Designing an antibody Fv against YusO

The target is the putative HTH-type transcriptional regulator YusO from Lachnospiraceae, or possibly one domain of it.

Target sequence: MEESLHYLLMTDYLLFQKAFLAGVKETNLTPGQPKILDYLLHHDGVVQKEIASACHIEPATMTSVLYGMEKKGYILRKNLNGNRRNIYIYLTDEGRSLAKQVESAFKTMEEKTLKDFCKEEKEMLTAFLMRMSKNIQGDVSDE

Starting Fv, with VH and VL each numbered sequentially: VH: QVQLQQSGAELMKPGASVKISCKATGYDIEFAVTAWVKQRPGHGLEWIGEILPVNGNINYNEKFKGKATFTADTSSNTAYMQLSSLTSEDSAVYYCARFSLTDDDPNYWGQGTTLTVSS VL: DIQMTQTTSSLSASLGDRVTISCRASQDVEKAVNWYQQKPDGTVKLLIYYASKLASGVPSRFSGSGSGTDYSLTISNLEQEDIATYFCQQDQWYPVTFGGGTKLEIK

Structure prediction before any mutation:
Amino acid sequence: MEESLHYLLMTDYLLFQKAFLAGVKETNLTPGQPKILDYLLHHDGVVQKEIASACHIEPATMTSVLYGMEKKGYILRKNLNGNRRNIYIYLTDEGRSLAKQVESAFKTMEEKTLKDFCKEEKEMLTAFLMRMSKNIQGDVSDE
Amino acid sequence: QVQLQQSGAELMKPGASVKISCKATGYDIEFAVTAWVKQRPGHGLEWIGEILPVNGNINYNEKFKGKATFTADTSSNTAYMQLSSLTSEDSAVYYCARFSLTDDDPNYWGQGTTLTVSS
Amino acid sequence: DIQMTQTTSSLSASLGDRVTISCRASQDVEKAVNWYQQKPDGTVKLLIYYASKLASGVPSRFSGSGSGTDYSLTISNLEQEDIATYFCQQDQWYPVTFGGGTKLEIK
């Protein structure tokens, strides 16, 4: 049980998430906002669907989260070239500042999580996780 | 349930201004697009424009720039359209509607408001 | 501006018939096409959204299809309550535009 894959994945994700959110507590970010900020820091000016896909967030949930972020002044929405249904999402200056804090907090948590891992172990872990993701998505995407 | 309730019929003189209200229930207008549509007898439906209150984004049909002005009061969950410098060509039925920006969210319409502009 | 063309402005049919109303966009609207029913009292009801999705509470005898520039609304097993004017609308591009409408009458 405690050493099974499904239990370890659940446990490590929840422990990581809890510690990460404690580390950015002063930002008052809600669940879902940090990974959107992290994505936009490196992919500014993308459509909502791209963010939802990359962050693994359901479309209806993404719509709600983005409106909340817009109300707080972290993002801007723009329609380009008269396209009413393709809305591009940009970070504001405040949003970019928060995104950099989030990026730093993720780096801190990753260093803590991987304490006492050597370079080869980190590379293998990354390769294993990517292969797991491909196996899970491959079953879904082939349908 | 999503519902849009518009203000009642208006009889106005040329040169006046009128403000039509659109009260939403079942959703928060701050986070939704409210559109306005004109219908004259024998003429089709014309989109006047729309407002998204959360960011203040307003898109007017060029034909109605200077004629129509959109506002929203999120505390009363009510959108407004003001028509200025009325002429007889402004006599029509005006609809408000919640128009979707996504392929998963249907549109909803108000009941319409008849405006008559007579000399 | 994108023009939405409903070439048939008026249509007569019998109860139980299957009717199809066509709508052509002047350019690709990426399935962002809605179909509305307007009753004689002015009430507007959404029937189909995003080309083919049936709106809540709409009878299954209504269906929509199309892509690119060519879209259609089909009413199977026509009923007396279907007397109305039917409009297509595109909402992919600003300004949002409507078809001229098709008035449906029962013979």
């Amino acid at each position: 049980m405690e050493e099974s894959l499904h239990y370890l994945l659940m446990t490590d994700y929840l422990l990581f998430q809890k510690a990460f959110l404690a580390g950015v507590k002063e930002t008052n970010l809600t669940p879902g906002q940090p990974k959107i900020l992290d994505y936009l820091l490196h992919h500014d000016g993308v459509v909502q669907k791209e963010i939802a896909s990359a962050c693994h967030i359901e479309p209806a949930t993404m719509t709600s989260v983005l409106y909340g972020m817009e109300k707080k002044g972290y993002i801007l929405r723009k329609n380009l070239n008269g396209n009413r249904r393709n809305i591009y999402i940009y970070l504001t200056d405040e949003g970019r500042s928060l995104a950099k804090q989030v990026e730093s907090a993720f780096k801190t948590m990753e260093e803590k999580t991987l304490k006492d891992f050597c370079k080869e172990e980190k590379e293998m872990l990354t390769a294993f996780l990517m292969r797991m993701s491909k196996n899970i998505q491959g079953d879904v995407s082939d349908e | 349930q999503v519902q849009l309730q518009q203000s009642g019929a208006e009889l106005m003189k040329p040169g006046a201004s009128v403000k039509i209200s659109c009260k939403a229930t079942g959703y928060d207008i701050e986070f939704a697009v409210t559109a306005w549509v004109k219908q004259r007898p024998g003429h089709g439906l014309e989109w006047i424009g729309e407002i998204l209150p959360v960011n203040g984004n307003i898109n007017y049909n060029e034909k109605f720039k200077g004629k129509a002005t959109f506002t929203a009061d999120t505390s009363s969950n009510t959108a407004y359209m003001q028509l200025s410098s009325l002429t007889s060509e402004d006599s029509a039925v005006y609809y408000c509607a919640r128009f979707s920006l996504t392929d998963d969210d249907p549109n909803y319409w108000g009941q319409g408001t008849t405006l008559t502009v007579s000399s | 501006d994108i023009q939405m063309t409903q070439t048939t402005s008026s249509l007569s049919a019998s109860l139980g018939d299957r009717v199809t109303i066509s709508c052509r966009a002047s350019q690709d609207v990426e399935k962002a096409v809605n179909w509305y029913q307007q009753k004689p009292d002015g009430t507007v009801k959404l029937l189909i959204y995003y080309a083919s999705k049936l709106a809540s509470g709409v009878p299954s005898r209504f269906s929509g299809s199309g892509s690119g520039t060519d879209y259609s609304l089909t009413i199977s097993n026509l009923e007396q309550e279907d007397i109305a004017t039917y409009f297509c609308q595109q909402d992919q591009w600003y300004p949002v535009t409507f078809g001229g409408g098709t008035k449906l009458e029962i013979k």

All structures and binding outcomes here are computational predictions, and none has been measured.

Q: VH Asp104, in CDR-H3, has no steady contact with the target. What happens on changing Asp104 to Arg?

A: Predicted binding is reduced, so the starting design remains the current lead. The arginine only grazes target Pro59, while VH Glu30, Phe31 and Val54 stop resting against target Lys71. The charge reversal may shift how the Fv sits, though the local contacts do not explain it.

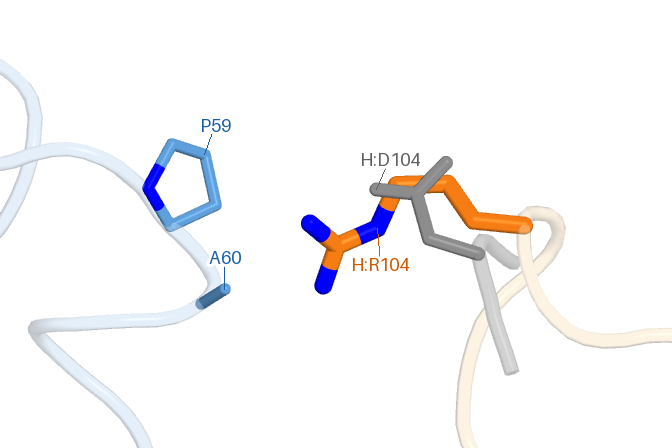
VH Asp104 to Arg near target Pro59 and Ala60, with the old side chain gray, the new one orange and target residues blue. Dashes in these pictures mark polar contacts in a single prediction; the text goes by what most predictions agree on, which may be fewer bonds.

Q: VH Leu101, also in CDR-H3, lies against Arg84 and Ile87 in a target loop. How does Leu101 to Phe fare?

A: Predicted binding is essentially unchanged, and the mutation is not kept. The ring touches the same residues, suggesting room for extra bulk but no reward for it.

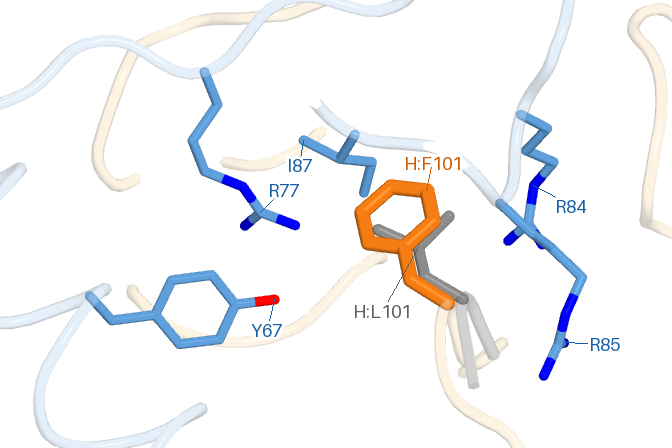
VH Leu101 to Phe, with target Tyr67, Arg84 and Ile87.

Q: VH Val33, in CDR-H1, brushes target Arg84. What if Val33 to Ile is paired with VH Leu101 to Ile, at the position touching target Arg84 and Ile87?

A: Predicted binding is improved, and this mutant becomes the current lead. Ile33 lightly touches target Tyr67 and Arg84. Ile101 meets Thr63 and Ile87, and its backbone hydrogen-bonds to Arg85. VH Leu52 now reaches target Tyr67 and VH Thr102 reaches Pro59, although VL Val96 loosens from Arg84 and VH Asp104 approaches the like charge of Glu58. A closer fit along the target helix carrying Thr63 and Tyr67 is a plausible cause, but neither mutation can be credited alone.

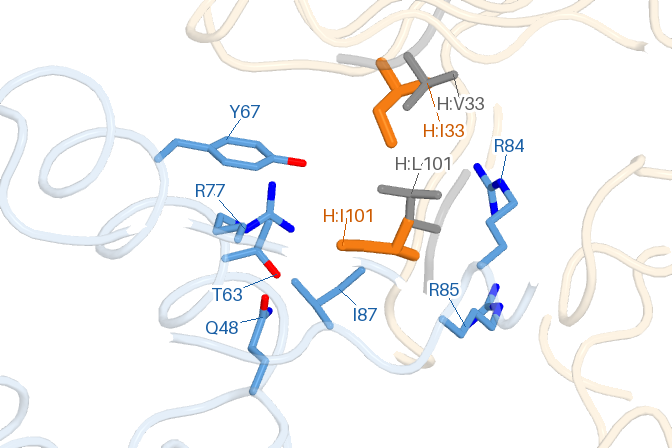
VH Val33 to Ile and Leu101 to Ile, with target Thr63, Tyr67, Arg84, Arg85 and Ile87.

Q: VH Thr102, in CDR-H3, touches target Pro59 and makes a backbone hydrogen bond to Arg85. What does Thr102 to Asp do?

A: It is predicted to boost binding, and it joins both isoleucines in the current lead. Asp102 sits against target Pro59 and Ala60 and hydrogen-bonds to Thr63, while neighboring VH Asp103 gains a salt bridge to Arg85. A short carboxylate is a good hydrogen-bond acceptor and often suits the start of a helix, which may explain the gain.

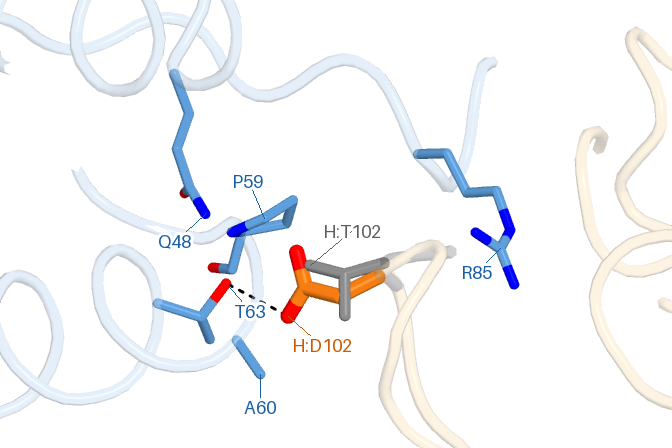
VH Thr102 to Asp, with target Pro59, Ala60, Thr63 and Arg85.

Q: VH Asp102 contacts target Pro59, Ala60 and Thr63, and VL Asp91, in CDR-L3, forms salt bridges with Arg84 and Arg85. What about Asp102 to Phe with Asp91 to Glu?

A: This mutant is predicted to bind more weakly and is dropped. Glu91 preserves the salt bridges. Phe102 spreads across target Gln48, Lys49, Ala52, Pro59 and Met62, but the Thr63 hydrogen bond is gone, and VH Glu30, Phe31 and Val54 loosen from Lys71. The ring may draw the Fv into a poorer position, though the longer glutamate could also contribute.

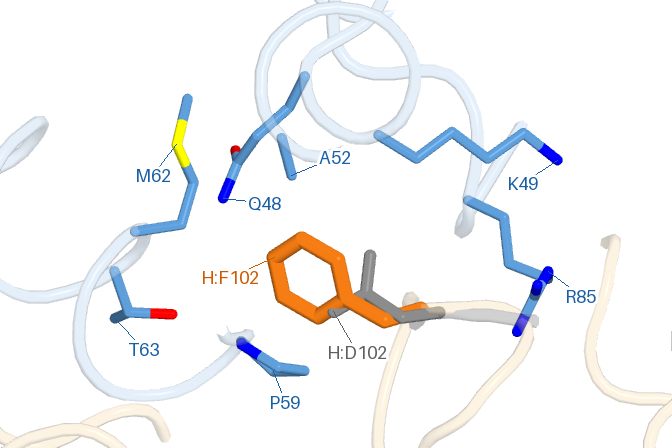
VH Asp102 to Phe near target Gln48, Lys49, Pro59 and Met62, with the old binder laid onto the new pose.

Q: VL Ala32, in CDR-L1, touches target Arg85. VL Tyr94, in CDR-L3, lies against Gly82 and Arg84, with a backbone-to-backbone hydrogen bond to Gly82. What follows from Ala32 to Asp plus Tyr94 to Pro?

A: Predicted binding is greatly reduced, and the pair is discarded. The complex cannot be modelled reliably, so any explanation is tentative. Proline lacks both the aromatic ring and a backbone NH, and aspartate may crowd the space alanine occupied.

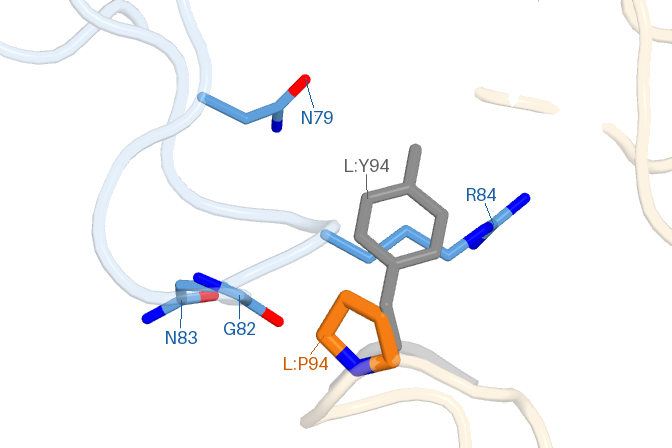
VL Tyr94 to Pro near target Gly82 and Arg84, with the mutant laid onto the earlier design's pose.

Q: VL Val96, in CDR-L3, only skims target Arg84 in the current lead. What is the effect of Val96 to Ile?

A: The mutant ranks about level, so valine stays. Isoleucine makes fuller contact with Arg84, but this apparently adds little around an arginine that is already well surrounded.

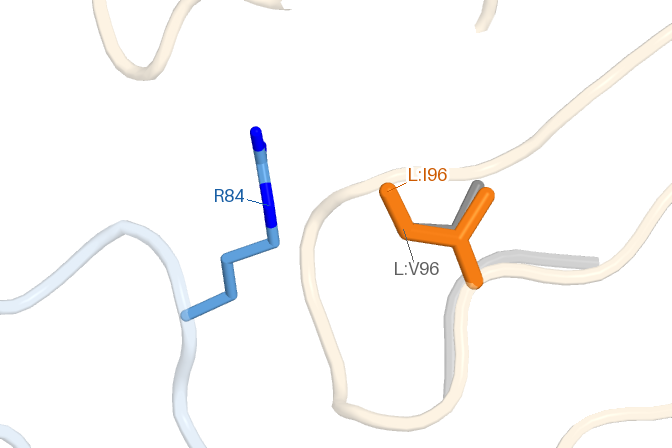
VL Val96 to Ile beside target Arg84.

Q: VH Leu52, in CDR-H2, rests on target Tyr67, and VL Tyr94 holds Gly82 and Arg84. How do Leu52 to Phe and Tyr94 to Arg fare together?

A: The predicted effect is strongly negative, and neither is kept. No trustworthy binding arrangement emerges. An arginine beside target Arg84 could be repelled, and phenylalanine could crowd Tyr67. Both mutants that replace Tyr94 fall sharply, hinting that it matters, but each carries another mutation.

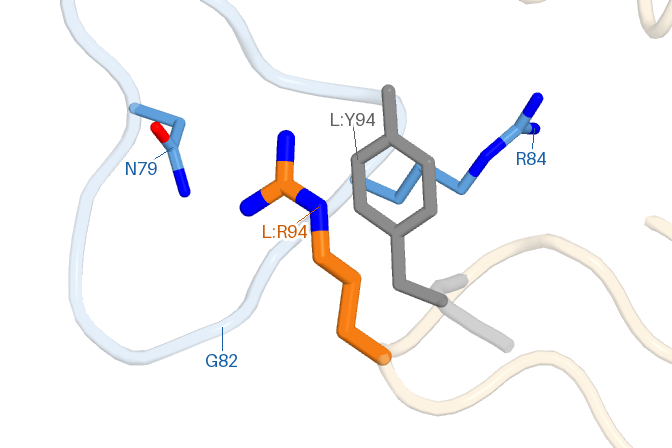
VL Tyr94 to Arg, with target Asn79, Gly82 and Arg84.

Q: VH Asp102 hydrogen-bonds to target Thr63, and VH Asp103 pairs with Arg85. What happens with Asp102 to Arg and Asp103 to Asn?

A: The mutant ranks far lower and is set aside. Arg102 makes a backbone hydrogen bond to Arg85 but gives up Pro59, Ala60 and Thr63, and Asn103 offers Arg85 a hydrogen bond in place of the salt bridge. VH Leu52 and Ile101 also lose their helix contacts. Turning this acidic stretch positive probably suits the arginine-bearing target loop poorly.

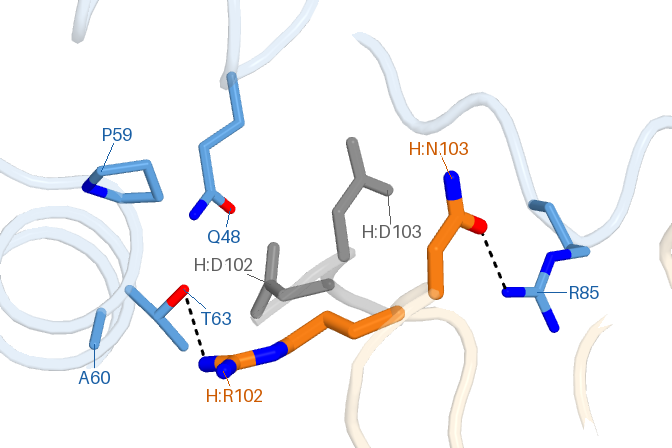
VH Asp102 to Arg and Asp103 to Asn, with target Pro59, Ala60, Thr63 and Arg85.

Q: VL Lys31, in CDR-L1, makes no lasting target contact. Does Lys31 to Asn matter?

A: Predicted binding is about the same, and the current lead stands. Asparagine finds no steady partner either, so the charge here seems dispensable.

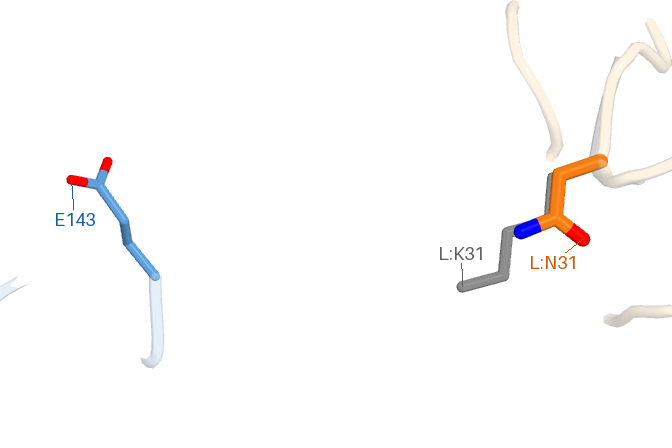
VL Lys31 to Asn, shown with target Glu143.

Q: VH Val54, in CDR-H2, sits against target Lys71. What comes of Val54 to Met?

A: It is predicted to diminish binding sharply, so valine is retained. Methionine contacts target Tyr67 instead. VH Glu30 and Phe31 also lose Lys71, including the Glu30 salt bridge. The longer side chain seems to unsettle a cluster that compact valine supports.

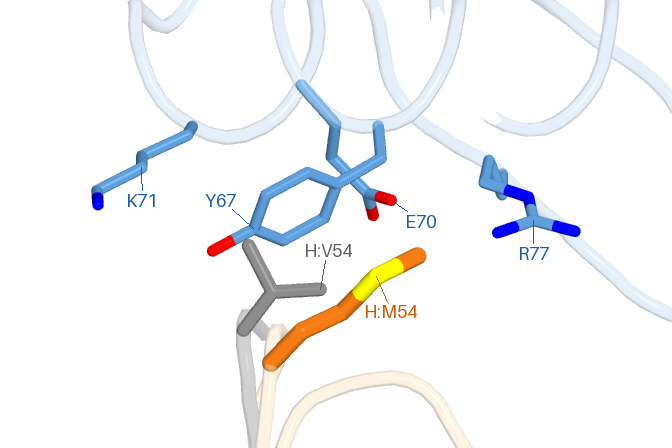
VH Val54 to Met, with target Tyr67, Glu70 and Lys71.

Q: VH Ser100, in CDR-H3, hydrogen-bonds through its backbone to target Arg84. How does Ser100 to Lys do?

A: The mutant is predicted to bind much more weakly and is not kept. Lysine makes only glancing contact with Arg84 and Arg85, and the hydrogen bond disappears. VH Leu52, Ile101 and Asp102 lose target Tyr67, Thr63 and Pro59, respectively. A long, positive side chain beside these arginines probably displaces CDR-H3, which would explain how a side-chain change breaks a backbone bond.

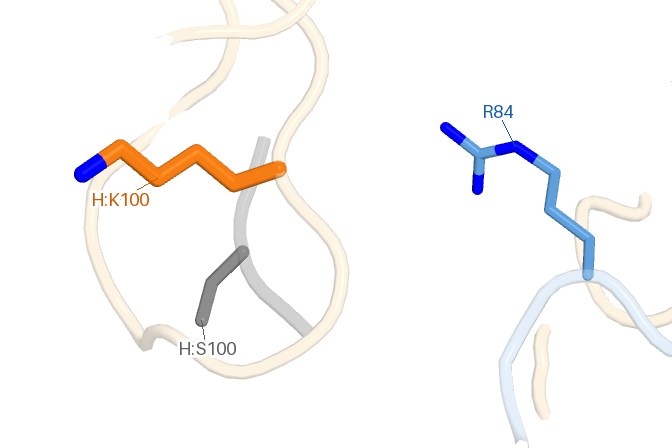
VH Ser100 to Lys beside target Arg84.

Q: Returning to VL Lys31, which has no steady target partner, what about Lys31 to Arg?

A: Predicted binding is effectively unchanged, and lysine stays. Arginine also forms no lasting contact, consistent with a position outside the working interface.

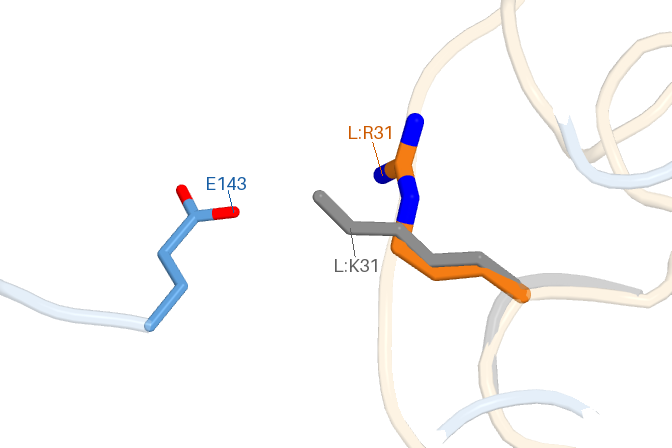
VL Lys31 to Arg, shown with target Glu143.

Q: VH Leu52 touches target Tyr67, while VH Asp102 meets Pro59, Ala60 and Thr63. What results from Leu52 to Ser with Asp102 to Asn?

A: The mutant ranks lower and is not carried forward. Serine loses Tyr67. Asn102 retains a hydrogen bond to Thr63 and adds a backbone one to Arg85, but leaves Pro59 and Ala60, and VH Ile101 slips off Thr63 and Arg84. The lost hydrophobic contact, the lost charge or both could be responsible.

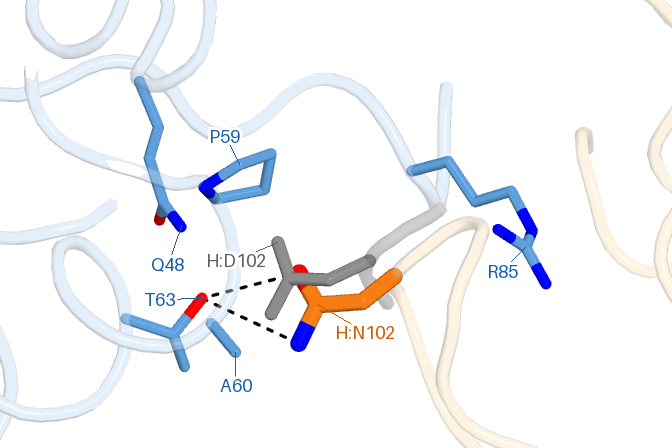
VH Asp102 to Asn, with target Pro59, Ala60, Thr63 and Arg85.

Q: VH Asn55, in CDR-H2, touches and hydrogen-bonds to target Glu70. What does Asn55 to Tyr bring?

A: Predicted binding is much reduced, so asparagine remains. Tyrosine lies against target Tyr67, Glu70 and Arg77, and hydrogen-bonds to Arg77 and the Thr63 backbone. However, the Glu70 hydrogen bond goes, and VH Glu30 and Phe31 lose Lys71, salt bridge included. Fitting the ring in seems to cost more than its new contacts repay.

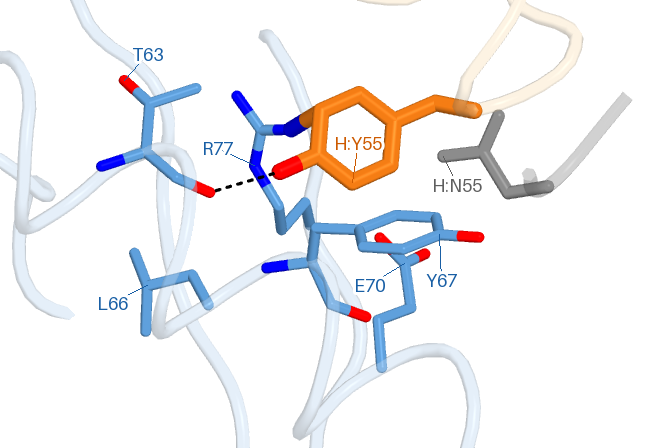
VH Asn55 to Tyr, with target Thr63, Tyr67, Glu70 and Arg77.

Q: VH Asp102 contacts target Pro59, Ala60 and Thr63, and VL Ala32 touches Arg85. What if Asp102 to Asn is combined with Ala32 to Gln?

A: The predicted effect is strongly negative, and the current lead is kept. Gln32 touches and hydrogen-bonds to Arg85. Asn102 again holds Thr63 without Pro59 or Ala60, and VH Ile101 again loses Thr63 and Arg84. That repetition suggests the aspartate's charge helps seat CDR-H3, although the bulkier glutamine may share responsibility for the drop.

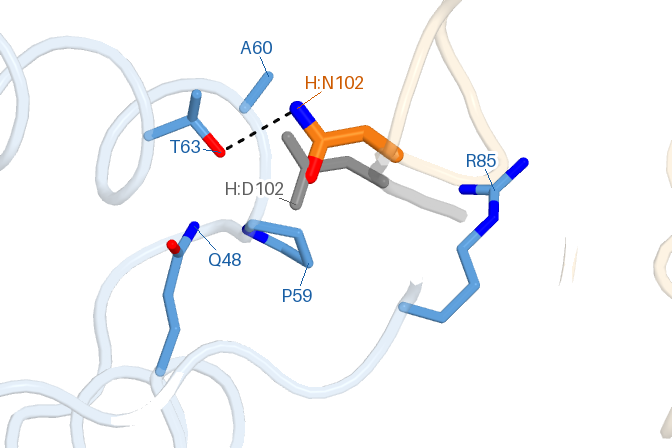
VH Asp102 to Asn, with target Gln48, Pro59, Ala60, Thr63 and Arg85.

Q: VL Asp91 forms salt bridges with target Arg84 and Arg85, plus a backbone hydrogen bond to Arg84. What is the result of Asp91 to Leu?

A: Predicted binding falls steeply, and the mutation is dropped. Leucine touches Arg84 and preserves the backbone bond, and VH Phe99 gains a backbone bond to the same arginine, but the salt bridges vanish. Since leucine is similar in size to aspartate, the missing negative charge is the likely cause.

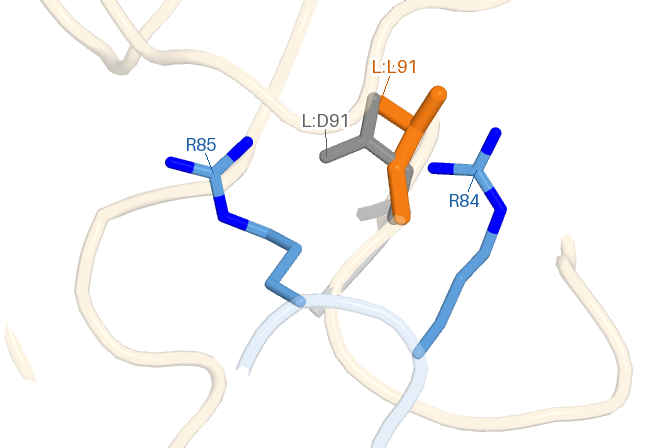
VL Asp91 to Leu, with target Arg84 and Arg85.

The best design overall carries VH Val33 to Ile, Leu101 to Ile and Thr102 to Asp. It is predicted to bind much more tightly than the starting Fv, with moderate confidence in the modelled interface.

Final sequence: VH: QVQLQQSGAELMKPGASVKISCKATGYDIEFAITAWVKQRPGHGLEWIGEILPVNGNINYNEKFKGKATFTADTSSNTAYMQLSSLTSEDSAVYYCARFSIDDDDPNYWGQGTTLTVSS VL: DIQMTQTTSSLSASLGDRVTISCRASQDVEKAVNWYQQKPDGTVKLLIYYASKLASGVPSRFSGSGSGTDYSLTISNLEQEDIATYFCQQDQWYPVTFGGGTKLEIK

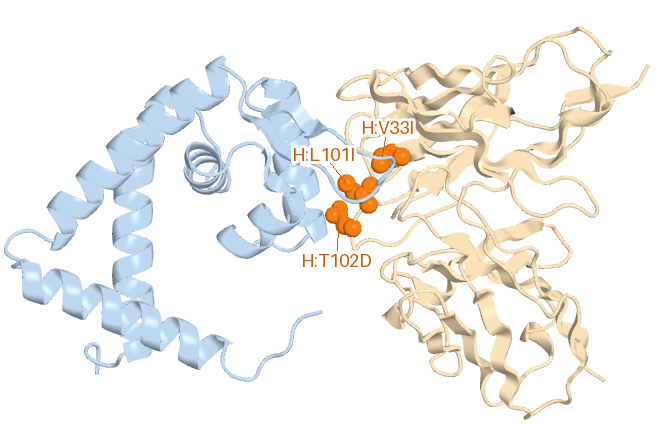
The whole final complex, with the target pale blue, the binder pale orange and the side chains that differ from the start as orange spheres.

The predictions favor a binder that holds both the target loop around Arg84 and the helix running from Pro59 to Lys71. In the loop, Arg84 and Arg85 call for acidic partners, supplied by VL Asp91, VH Glu50 and VH Asp103. Small residues at VH Ser100 and VL Ala32 fit alongside, while VL Gln92, Trp93 and Tyr94 follow target Gly82 to Arg85 with backbone hydrogen bonds and side-chain contacts.

Along the helix, the predictions favor a short acid at VH 102 for Thr63, and medium aliphatic residues at VH 33, 52 and 101, though the evidence for these comes from paired mutations. Compact VH Asn55 and Val54 suit target Glu70 and Lys71, leaving VH Glu30 and Phe31 in place. VL 31 and 96 tolerate the substitutions tried. The changes to avoid are added positive charge in CDR-H3, loss of the acid at VL 91, and bulky residues that gain new contacts at the expense of target Lys71. Replacing VL Tyr94 also looks risky.